# Substitutions at a nanobody interface with a Nudix hydrolase domain

The nanobody covered a surface where the C-terminal helix and tail of the target, a Nudix hydrolase domain-containing protein from Gammaproteobacteria, lay beside several strands, a short loop and part of another helix. This patch combined nonpolar side chains with accessible backbone groups and a few basic residues.

Target sequence: MTEFSGCKLALILNGKLLVYKRDFSDSIPFSGMYDLPGGGREGEESPVECVLRELEEEFGLQVSEERLSYCEKYALSSGSYGYFYAAKICEEELNMISFGNEGVSWQMMSIHDYLSKTDSIPHLKERIHKYLERAL

Starting nanobody sequence: EVQLVESGGGLVQPGGSLRLSCAASGRTSSIDVMGWFRQAPGQEREFVALIILDFNVTDYSDSAKGRFTISRDNAKNTVYLQMNSLKPEDTGVYFCAAKRGIGAPELYWGQGTQVTVSS

Computed backbone of the complex, before any changes:
Amino acid sequence: MTEFSGCKLALILNGKLLVYKRDFSDSIPFSGMYDLPGGGREGEESPVECVLRELEEEFGLQVSEERLSYCEKYALSSGSYGYFYAAKICEEELNMISFGNEGVSWQMMSIHDYLSKTDSIPHLKERIHKYLERAL
Amino acid sequence: EVQLVESGGGLVQPGGSLRLSCAASGRTSSIDVMGWFRQAPGQEREFVALIILDFNVTDYSDSAKGRFTISRDNAKNTVYLQMNSLKPEDTGVYFCAAKRGIGAPELYWGQGTQVTVSS
Repeated sequence: MTEFSGCKLALILNGKLLVYKRDFSDSIPFSGMYDLPGGGREGEESPVECVLRELEEEFGLQVSEERLSYCEKYALSSGSYGYFYAAKICEEELNMISFGNEGVSWQMMSIHDYLSKTDSIPHLKERIHKYLERAL
Repeated sequence: EVQLVESGGGLVQPGGSLRLSCAASGRTSSIDVMGWFRQAPGQEREFVALIILDFNVTDYSDSAKGRFTISRDNAKNTVYLQMNSLKPEDTGVYFCAAKRGIGAPELYWGQGTQVTVSS
């Protein structure tokens, strides 16, 4: 069994990320910040099952695992692990999004805008920086 | 094997523009990333720009942002570097680079093309 506590996904179309804004609440972490699709592990699911389940729950998108083109296992401060994936999305899928109740809104945001914003979740900016560094 | 051939270098005055091309040949179907590095005499080769081909994701060094643009043709075999507002500090040999996968250990390199920005 692979030990991990959650997964995140960079869904990309023409250099832009699918992001969502977290609910504004003093009772949740990263309140009101820009987040990526994904979330915590449920049951005995694999990292791939986790990230694809979260994508369907949050955005209503069914994406096959063959679409995942990048995988990084990373250490969390808790001592557990997370998995960070990347995949391409198409315009038809964007038009089919059924945004759930996990946040305020969603948008396609340029990667460079996401990296420059103070209200983007810092550890996700680190994952995207790593993705770009590994590109070369 | 992958062969990379750069072209488009030359002598230009400060404030001018050049467009570099890099043509890839050989076993190109598995190339996921292409980009540009440059090297001034006595300096280490430094990153300039990259493009992750199928995602159209680009990234630039701080010195290139706002002045340089990396792009590709529809066939994925040629990438371009449009260089505007050139400065003497941009002088150097520009190398095309390619990689078969993000995180792969090897870069393929071209022979380089000289860019000289001089008044």

All structures and effects on binding were estimated computationally, not measured. Residues are numbered sequentially along each chain, not by an antibody scheme.

In the starting model, binder CDR2 ran alongside target Ile12, Asn14 and Gly15, while CDR3 met target Tyr70 and the end of the last helix. Binder Val33, Phe37, Leu50 and Lys99 gathered around the target's terminal Leu136. Each mutant was made from, and compared with, the best design so far, called the template.

## 1. Gly103 to Arg

Changing Gly103 to Arg in CDR3 was computed to be strongly unfavorable. The glycine had formed a backbone hydrogen bond with target Arg134, whereas the mutant could not be placed reliably. A long, positive side chain may have hindered this close approach or been repelled by the target arginine. The template was kept.

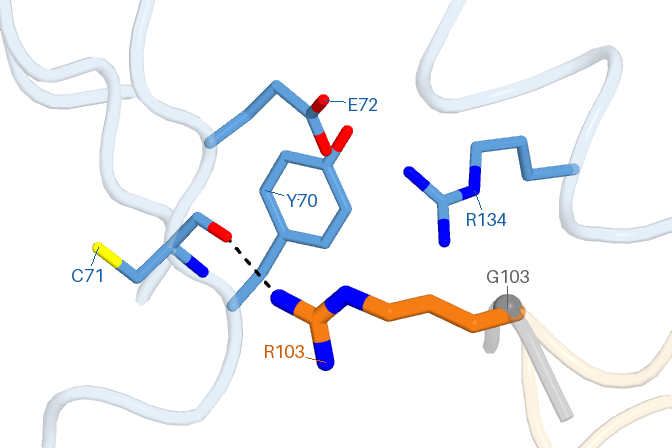
Gly103 to Arg near target Tyr70, Cys71, Glu72 and Arg134, with the old residue in gray, the new side chain in orange and target residues in blue. These views use one predicted model apiece and draw its polar contacts as dashes; the discussion ignores those that don't recur across predictions.

## 2. Ile52 to Glu

Predicted affinity decreased sharply with the CDR2 substitution Ile52 to Glu. Isoleucine had rested against target Tyr131 and Ala135, and no dependable binding geometry emerged for the mutant. Burying a carboxylate against this largely nonpolar helix face was probably costly, and Ile52 stayed.

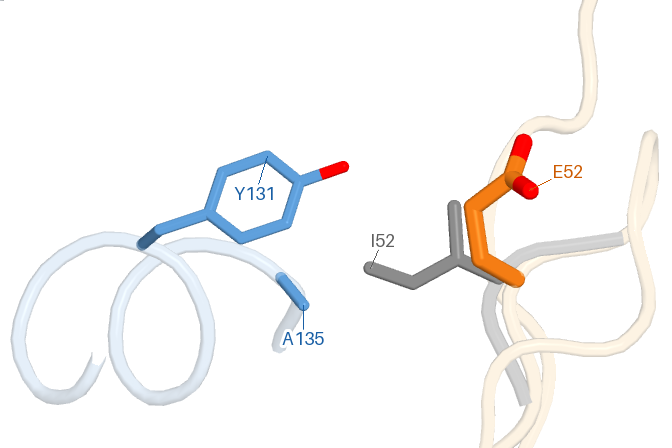
Ile52 to Glu, overlaid on the template's pose, with target Tyr131 and Ala135.

## 3. Ile102 to Val

The calculation strongly favored Ile102 to Val in CDR3. Valine, shorter by one carbon, preserved the contacts with target Tyr70, Tyr131, Arg134 and Ala135, and binder Ala97 newly reached target Leu136. The smaller branched side chain may have let the loop settle more closely around the end of the helix. This mutant became the template.

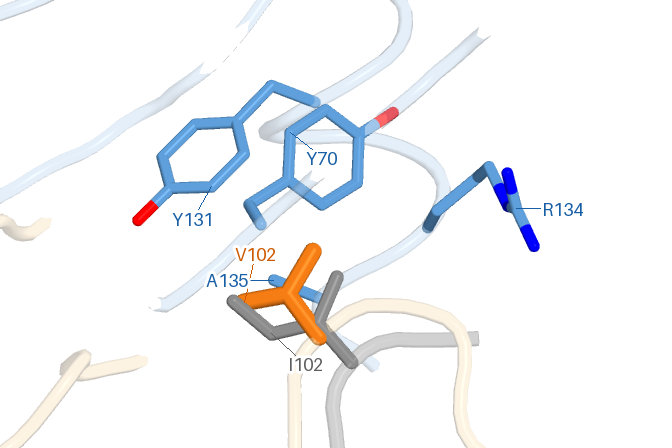
Ile102 to Val among target Tyr70, Tyr131, Arg134 and Ala135.

## 4. Phe55 to Val

Phe55 to Val, in CDR2, was heavily disfavored by the calculation. The phenylalanine had contacted target Ile12, Ala87 and Lys88, while its backbone hydrogen-bonded to those of Asn14 and Gly15. The mutant's placement was uncertain, so no new contacts were available to explain the result on this template. The substitution was not adopted.

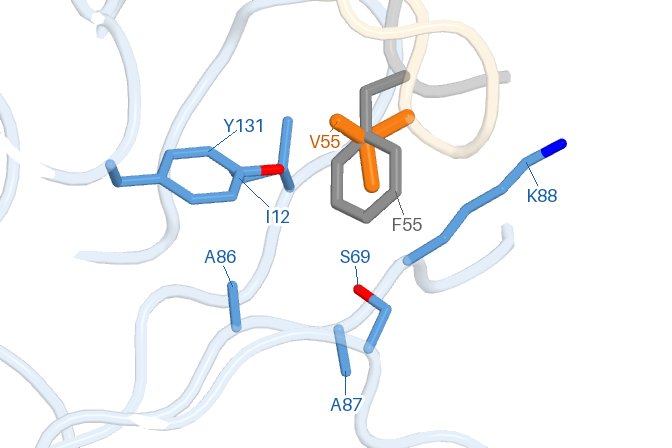
Phe55 to Val beside target Ile12, Ser69, Ala87, Lys88 and Tyr131.

## 5. Phe55 to Gln

With Phe55 to Gln, predicted affinity decreased markedly. The ring's contacts with target Ile12, Ala87 and Lys88 gave way to a poorly defined complex. A flexible, polar amide was plausibly a poor partner for the hydrocarbon parts of these residues. The template was unchanged.

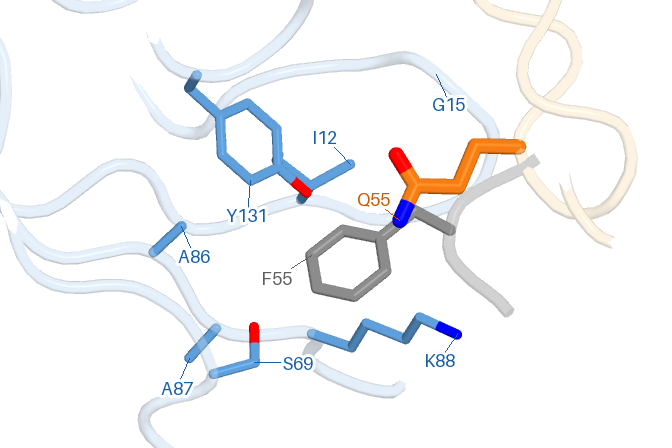
Phe55 to Gln with target Ile12, Gly15, Ala87, Lys88 and their neighbors.

## 6. Leu107 to Lys

The CDR3 substitution Leu107 to Lys was computed to be favorable. Leucine had lain against target Leu136, which lysine only grazed, so packing did not explain the gain. Because Leu136 ended the modelled chain, attraction between the lysine and the terminal carboxylate was one possibility. Lys107 was carried forward alongside Val102.

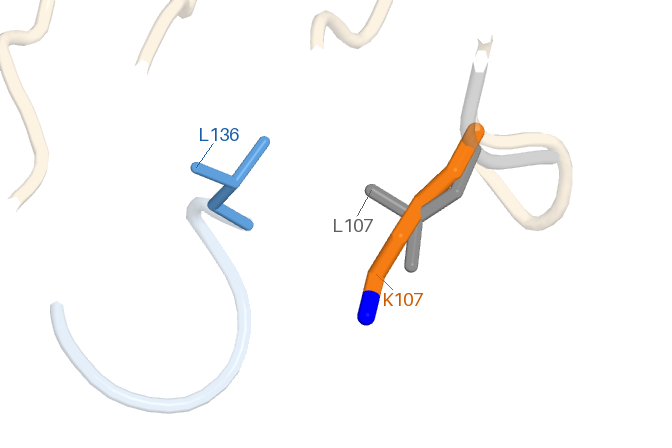
Leu107 to Lys next to target Leu136.

## 7. Gly103 to Arg

On the template containing Lys107, Gly103 to Arg produced a large decrease in predicted affinity. Glycine had still formed its backbone hydrogen bond with target Arg134, and the arginine mutant again lacked a credible bound arrangement. The agreement between templates suggested a local problem of bulk, charge or backbone shape. Glycine was retained.

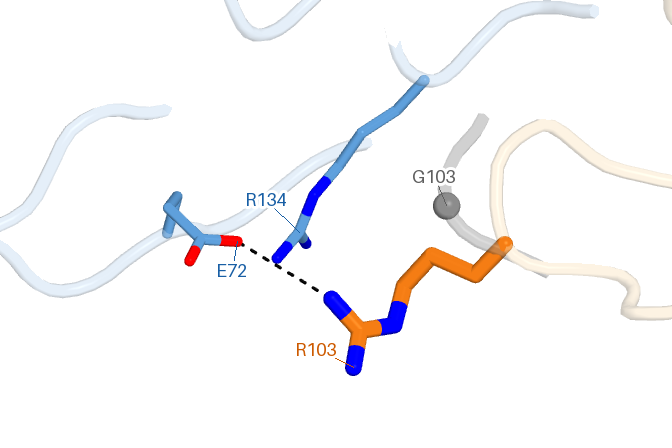
Gly103 to Arg near target Glu72 and Arg134.

## 8. Ile52 to Trp

Ile52 to Trp was computed to be highly unfavorable. Isoleucine had fitted against target Tyr131 and Ala135, but the tryptophan mutant had no well-defined position on the target. Hydrophobicity alone was apparently insufficient, and the indole may have been too large for the space beside the helix. The mutant was discarded.

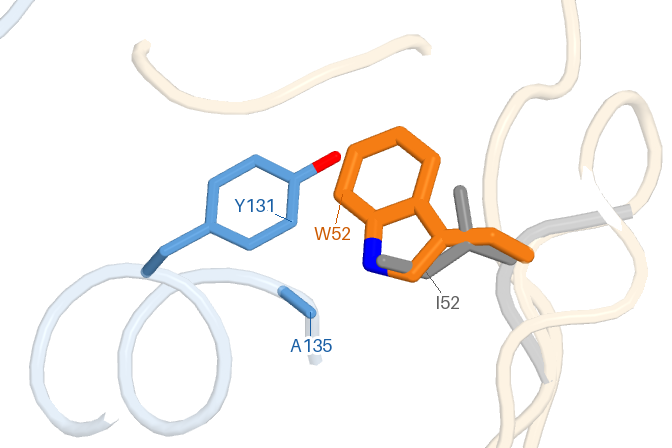
Ile52 to Trp, superimposed on the template's pose, with target Tyr131 and Ala135.

## 9. Phe55 to Tyr

Phe55 to Tyr left predicted affinity essentially unchanged. Tyrosine kept the contacts with target Ile12, Ala87 and Lys88 and added hydrogen bonds to Ser69 and the Lys88 backbone. Its own backbone still bonded to target Gly15 but no longer to Asn14. These gains may have been offset by that loss and by the cost of desolvating the hydroxyl. The template kept Phe55.

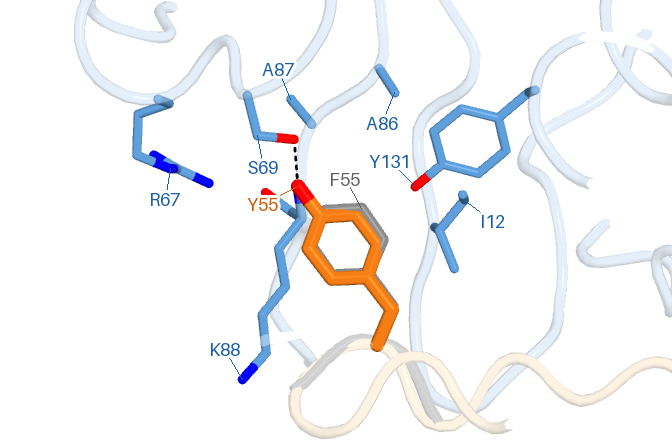
Phe55 to Tyr amid target Ile12, Arg67, Ser69, Ala87 and Lys88.

## 10. Phe55 to Val

Predicted affinity increased when Phe55 to Val was made on the template containing Lys107. Valine gave up the contact with target Ala87 but still met Ile12 and Lys88 and kept the backbone hydrogen bonds to Asn14 and Gly15. On either side, binder Asp54 gained a salt bridge with target Lys88, and binder Asn56 gained a backbone hydrogen bond with target Gly15, suggesting a closer fit of CDR2.

The same substitution had been strongly disfavored in mutant 4, which differed only in having Leu107. Its computed effect therefore depended on a residue in another loop, although the contacts did not show why. The new template carried Val55, Val102 and Lys107.

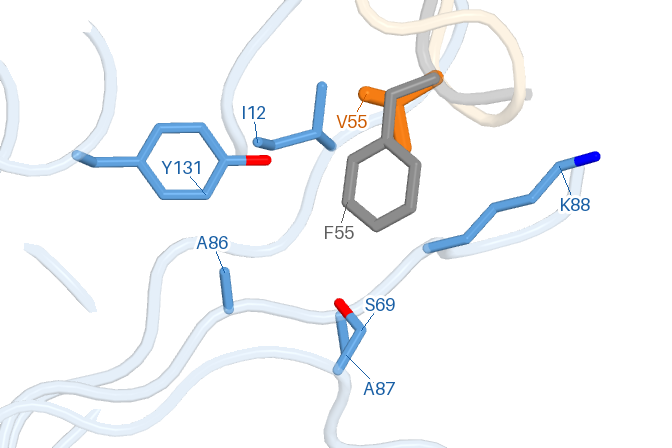
Phe55 to Val with target Ile12, Ser69, Ala87, Lys88 and Tyr131.

## 11. Val102 to Trp

The calculation strongly disfavored Val102 to Trp. Valine had nestled among target Tyr70, Tyr131, Arg134 and Ala135, and no trustworthy complex was obtained with tryptophan. The space between strand and helix was probably too tight for a fused ring system. Valine remained in the template.

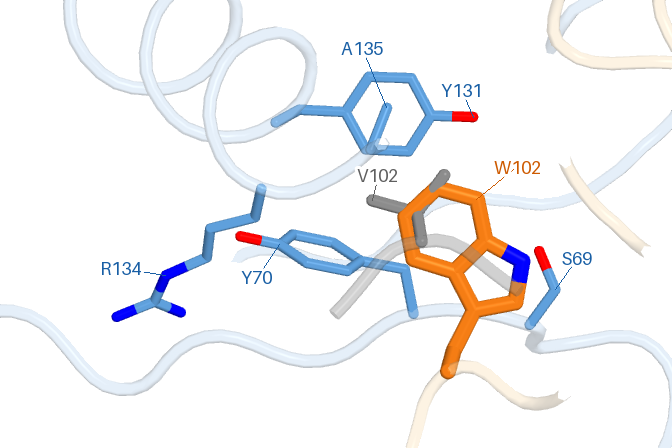
Val102 to Trp, overlaid on the template's pose, with target Ser69, Tyr70, Tyr131, Arg134 and Ala135.

## 12. Val102 to Ile

Reverting Val102 to Ile decreased predicted affinity substantially. Isoleucine still met target Tyr70, Tyr131 and Ala135, but not Arg134. Binder Ala97 also lost its contact with target Leu136, and binder Asn56 its hydrogen bond to target Gly15. Together with mutant 3, this suggested that even one extra carbon here altered how the nanobody sat. The reversion was rejected.

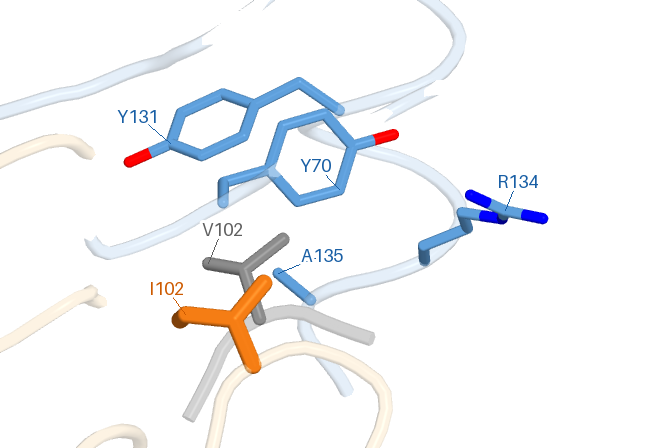
Val102 to Ile among target Tyr70, Tyr131, Arg134 and Ala135.

## 13. Asp54 to Leu

In CDR2, Asp54 to Leu was computed to be very unfavorable. Aspartate had formed a salt bridge with target Lys88, which leucine could not supply, and the mutant's binding mode was unresolved. Either the missing charge or a change in the CDR2 turn could have been responsible. Asp54 was kept.

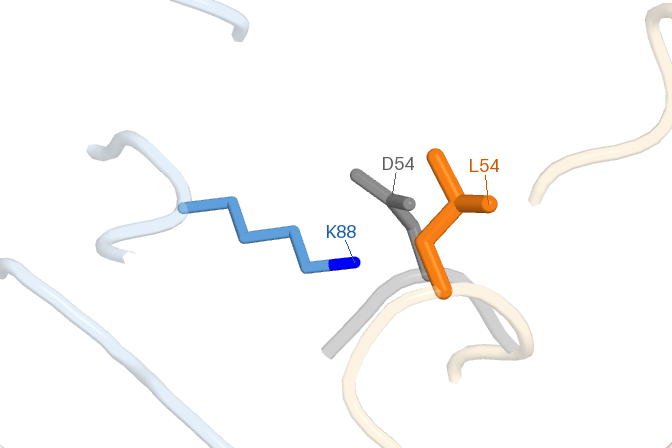
Asp54 to Leu, placed on the template's pose, beside target Lys88.

## 14. Gly101 to Asp

A large decrease in predicted affinity followed Gly101 to Asp in CDR3. Both residues made only marginal contact with target Ala135, so direct interactions did not account for it. The backbone hydrogen bond between binder Asn56 and target Gly15 disappeared, hinting that replacing the flexible glycine had effects beyond its own loop. The template did not change.

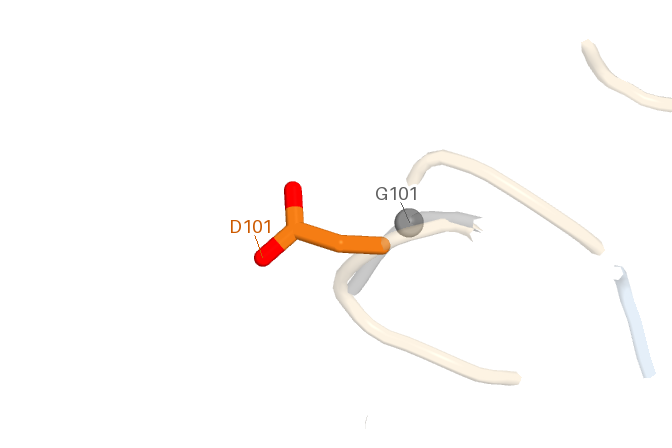
Gly101 to Asp, with no target residue near enough to be drawn.

## 15. Asn56 to Gly

Asn56 to Gly, in CDR2, was strongly disfavored by the calculation. Asparagine had leaned against target Asn14 and formed a backbone hydrogen bond with Gly15, while the mutant could not be positioned with certainty. Glycine could in principle make the same bond, so the lost side chain or greater loop flexibility seemed the likelier cause. Asn56 stayed.

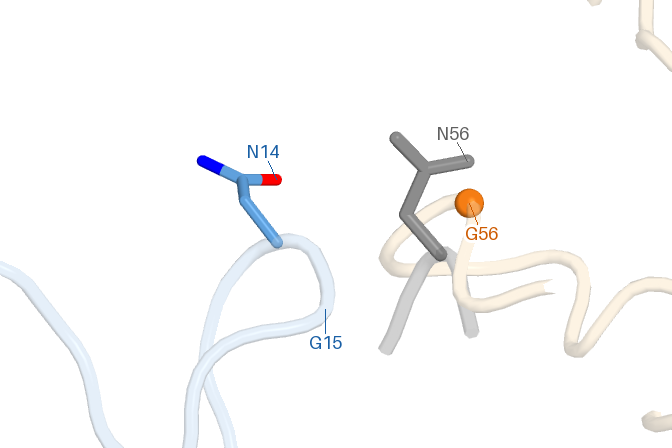
Asn56 to Gly, superimposed on the template's pose, with target Asn14 and Gly15.

## 16. Val55 to His

Predicted affinity decreased steeply for Val55 to His. Histidine retained the contact with target Ile12 and the backbone bonds to Asn14 and Gly15, but left Lys88 and instead touched and hydrogen-bonded to Tyr131. Binder Asn56 lost its bond to target Gly15. As with glutamine, a polar side chain appeared ill suited to this site, even when it found a partner. Val55 was retained.

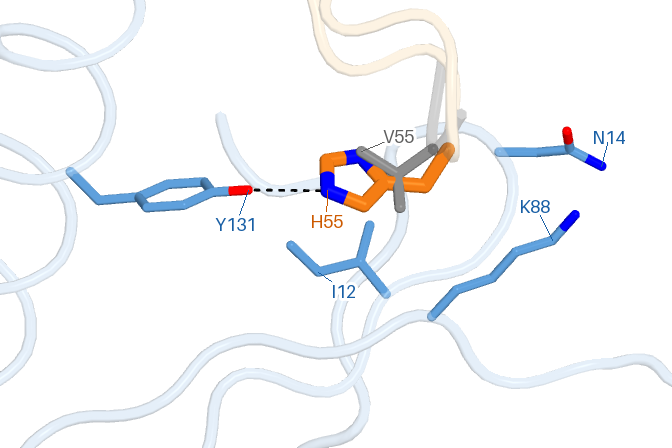
Val55 to His near target Ile12, Asn14, Lys88 and Tyr131.

## 17. Ile52 to Phe

Changing Ile52 to Phe was computed to be markedly unfavorable. The isoleucine's contacts with target Tyr131 and Ala135 had no reliable counterpart in the mutant model. With the glutamate and tryptophan results, this pointed to a need for a compact aliphatic side chain against the helix. The substitution was dropped.

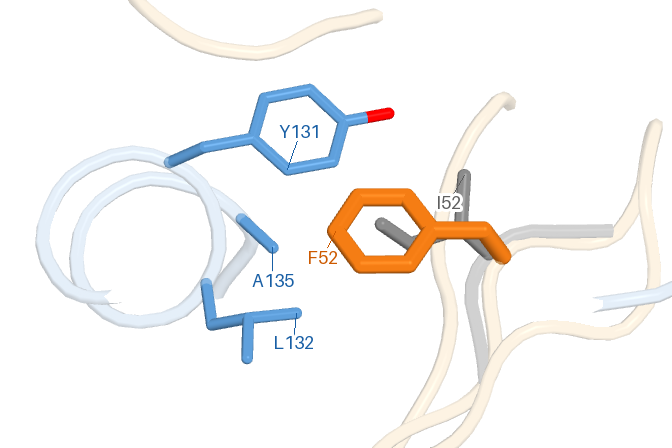
Ile52 to Phe, overlaid on the template's pose, with target Tyr131, Leu132 and Ala135.

## 18. Val55 to Leu

Val55 to Leu was computed to be about neutral. Leucine preserved the contacts with target Ile12 and Lys88 and the backbone bonds to Asn14 and Gly15. The salt bridge from binder Asp54 and the backbone bond from binder Asn56 were both lost, so neither appeared indispensable, or the larger nonpolar side chain compensated. The template kept Val55.

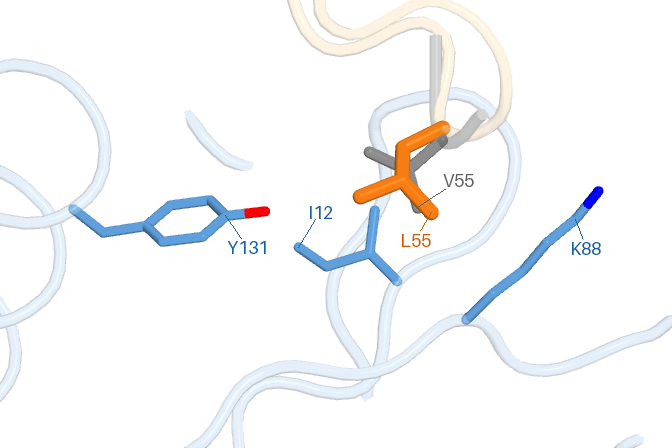
Val55 to Leu beside target Ile12, Lys88 and Tyr131.

## Final design and interface preferences

The best design overall was mutant 10, which combined Phe55 to Val, Ile102 to Val and Leu107 to Lys. Its predicted affinity was far higher than that of the starting nanobody, and its interface was modelled with confidence. In this model, binder Lys107 hydrogen-bonded to the backbone of target Leu136.

Final nanobody sequence: EVQLVESGGGLVQPGGSLRLSCAASGRTSSIDVMGWFRQAPGQEREFVALIILDVNVTDYSDSAKGRFTISRDNAKNTVYLQMNSLKPEDTGVYFCAAKRGVGAPEKYWGQGTQVTVSS

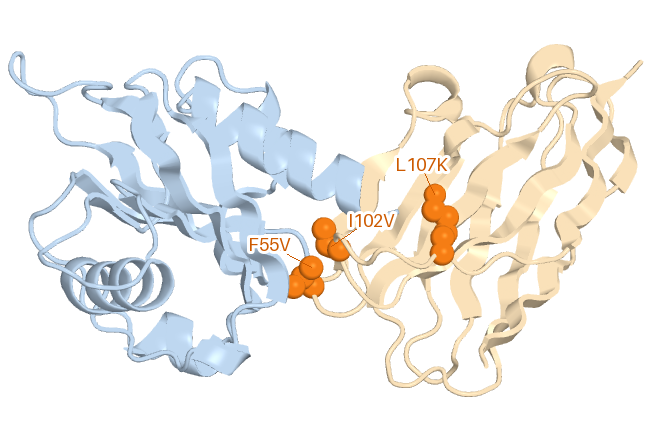
The final complex, with the target in pale blue, the binder in pale orange and the side chains that differ from the start as orange spheres.

Against the target's last helix, the predictions favored compact, branched aliphatic side chains: Ile52 on target Tyr131 and Ala135, and Val102 between that helix and target Tyr70. The terminal Leu136 was held by binder Val33, Phe37, Leu50, Ala97 and Lys99, none of which was varied, with lysine preferred to leucine at nearby position 107. Glycine was preferred to the charged residues tried at binder positions 101 and 103, the latter pairing its backbone with target Arg134.

Along the target's Asn14 and Gly15 loop, the predictions favored backbone hydrogen bonding from CDR2, with Asn56 retained and Asp54 near target Lys88. Binder position 55 suited a largely hydrophobic side chain against target Ile12. With Lys107 present, valine was preferred to phenylalanine, leucine roughly matched valine, and tyrosine roughly matched phenylalanine.

The calculations argued against aromatic or acidic residues at binder position 52, side chains larger than valine at 102, glutamine or histidine at 55, leucine at 54 and glycine at 56. They also disfavored Val55 in combination with Leu107, so a preference seen on one template did not always hold on another.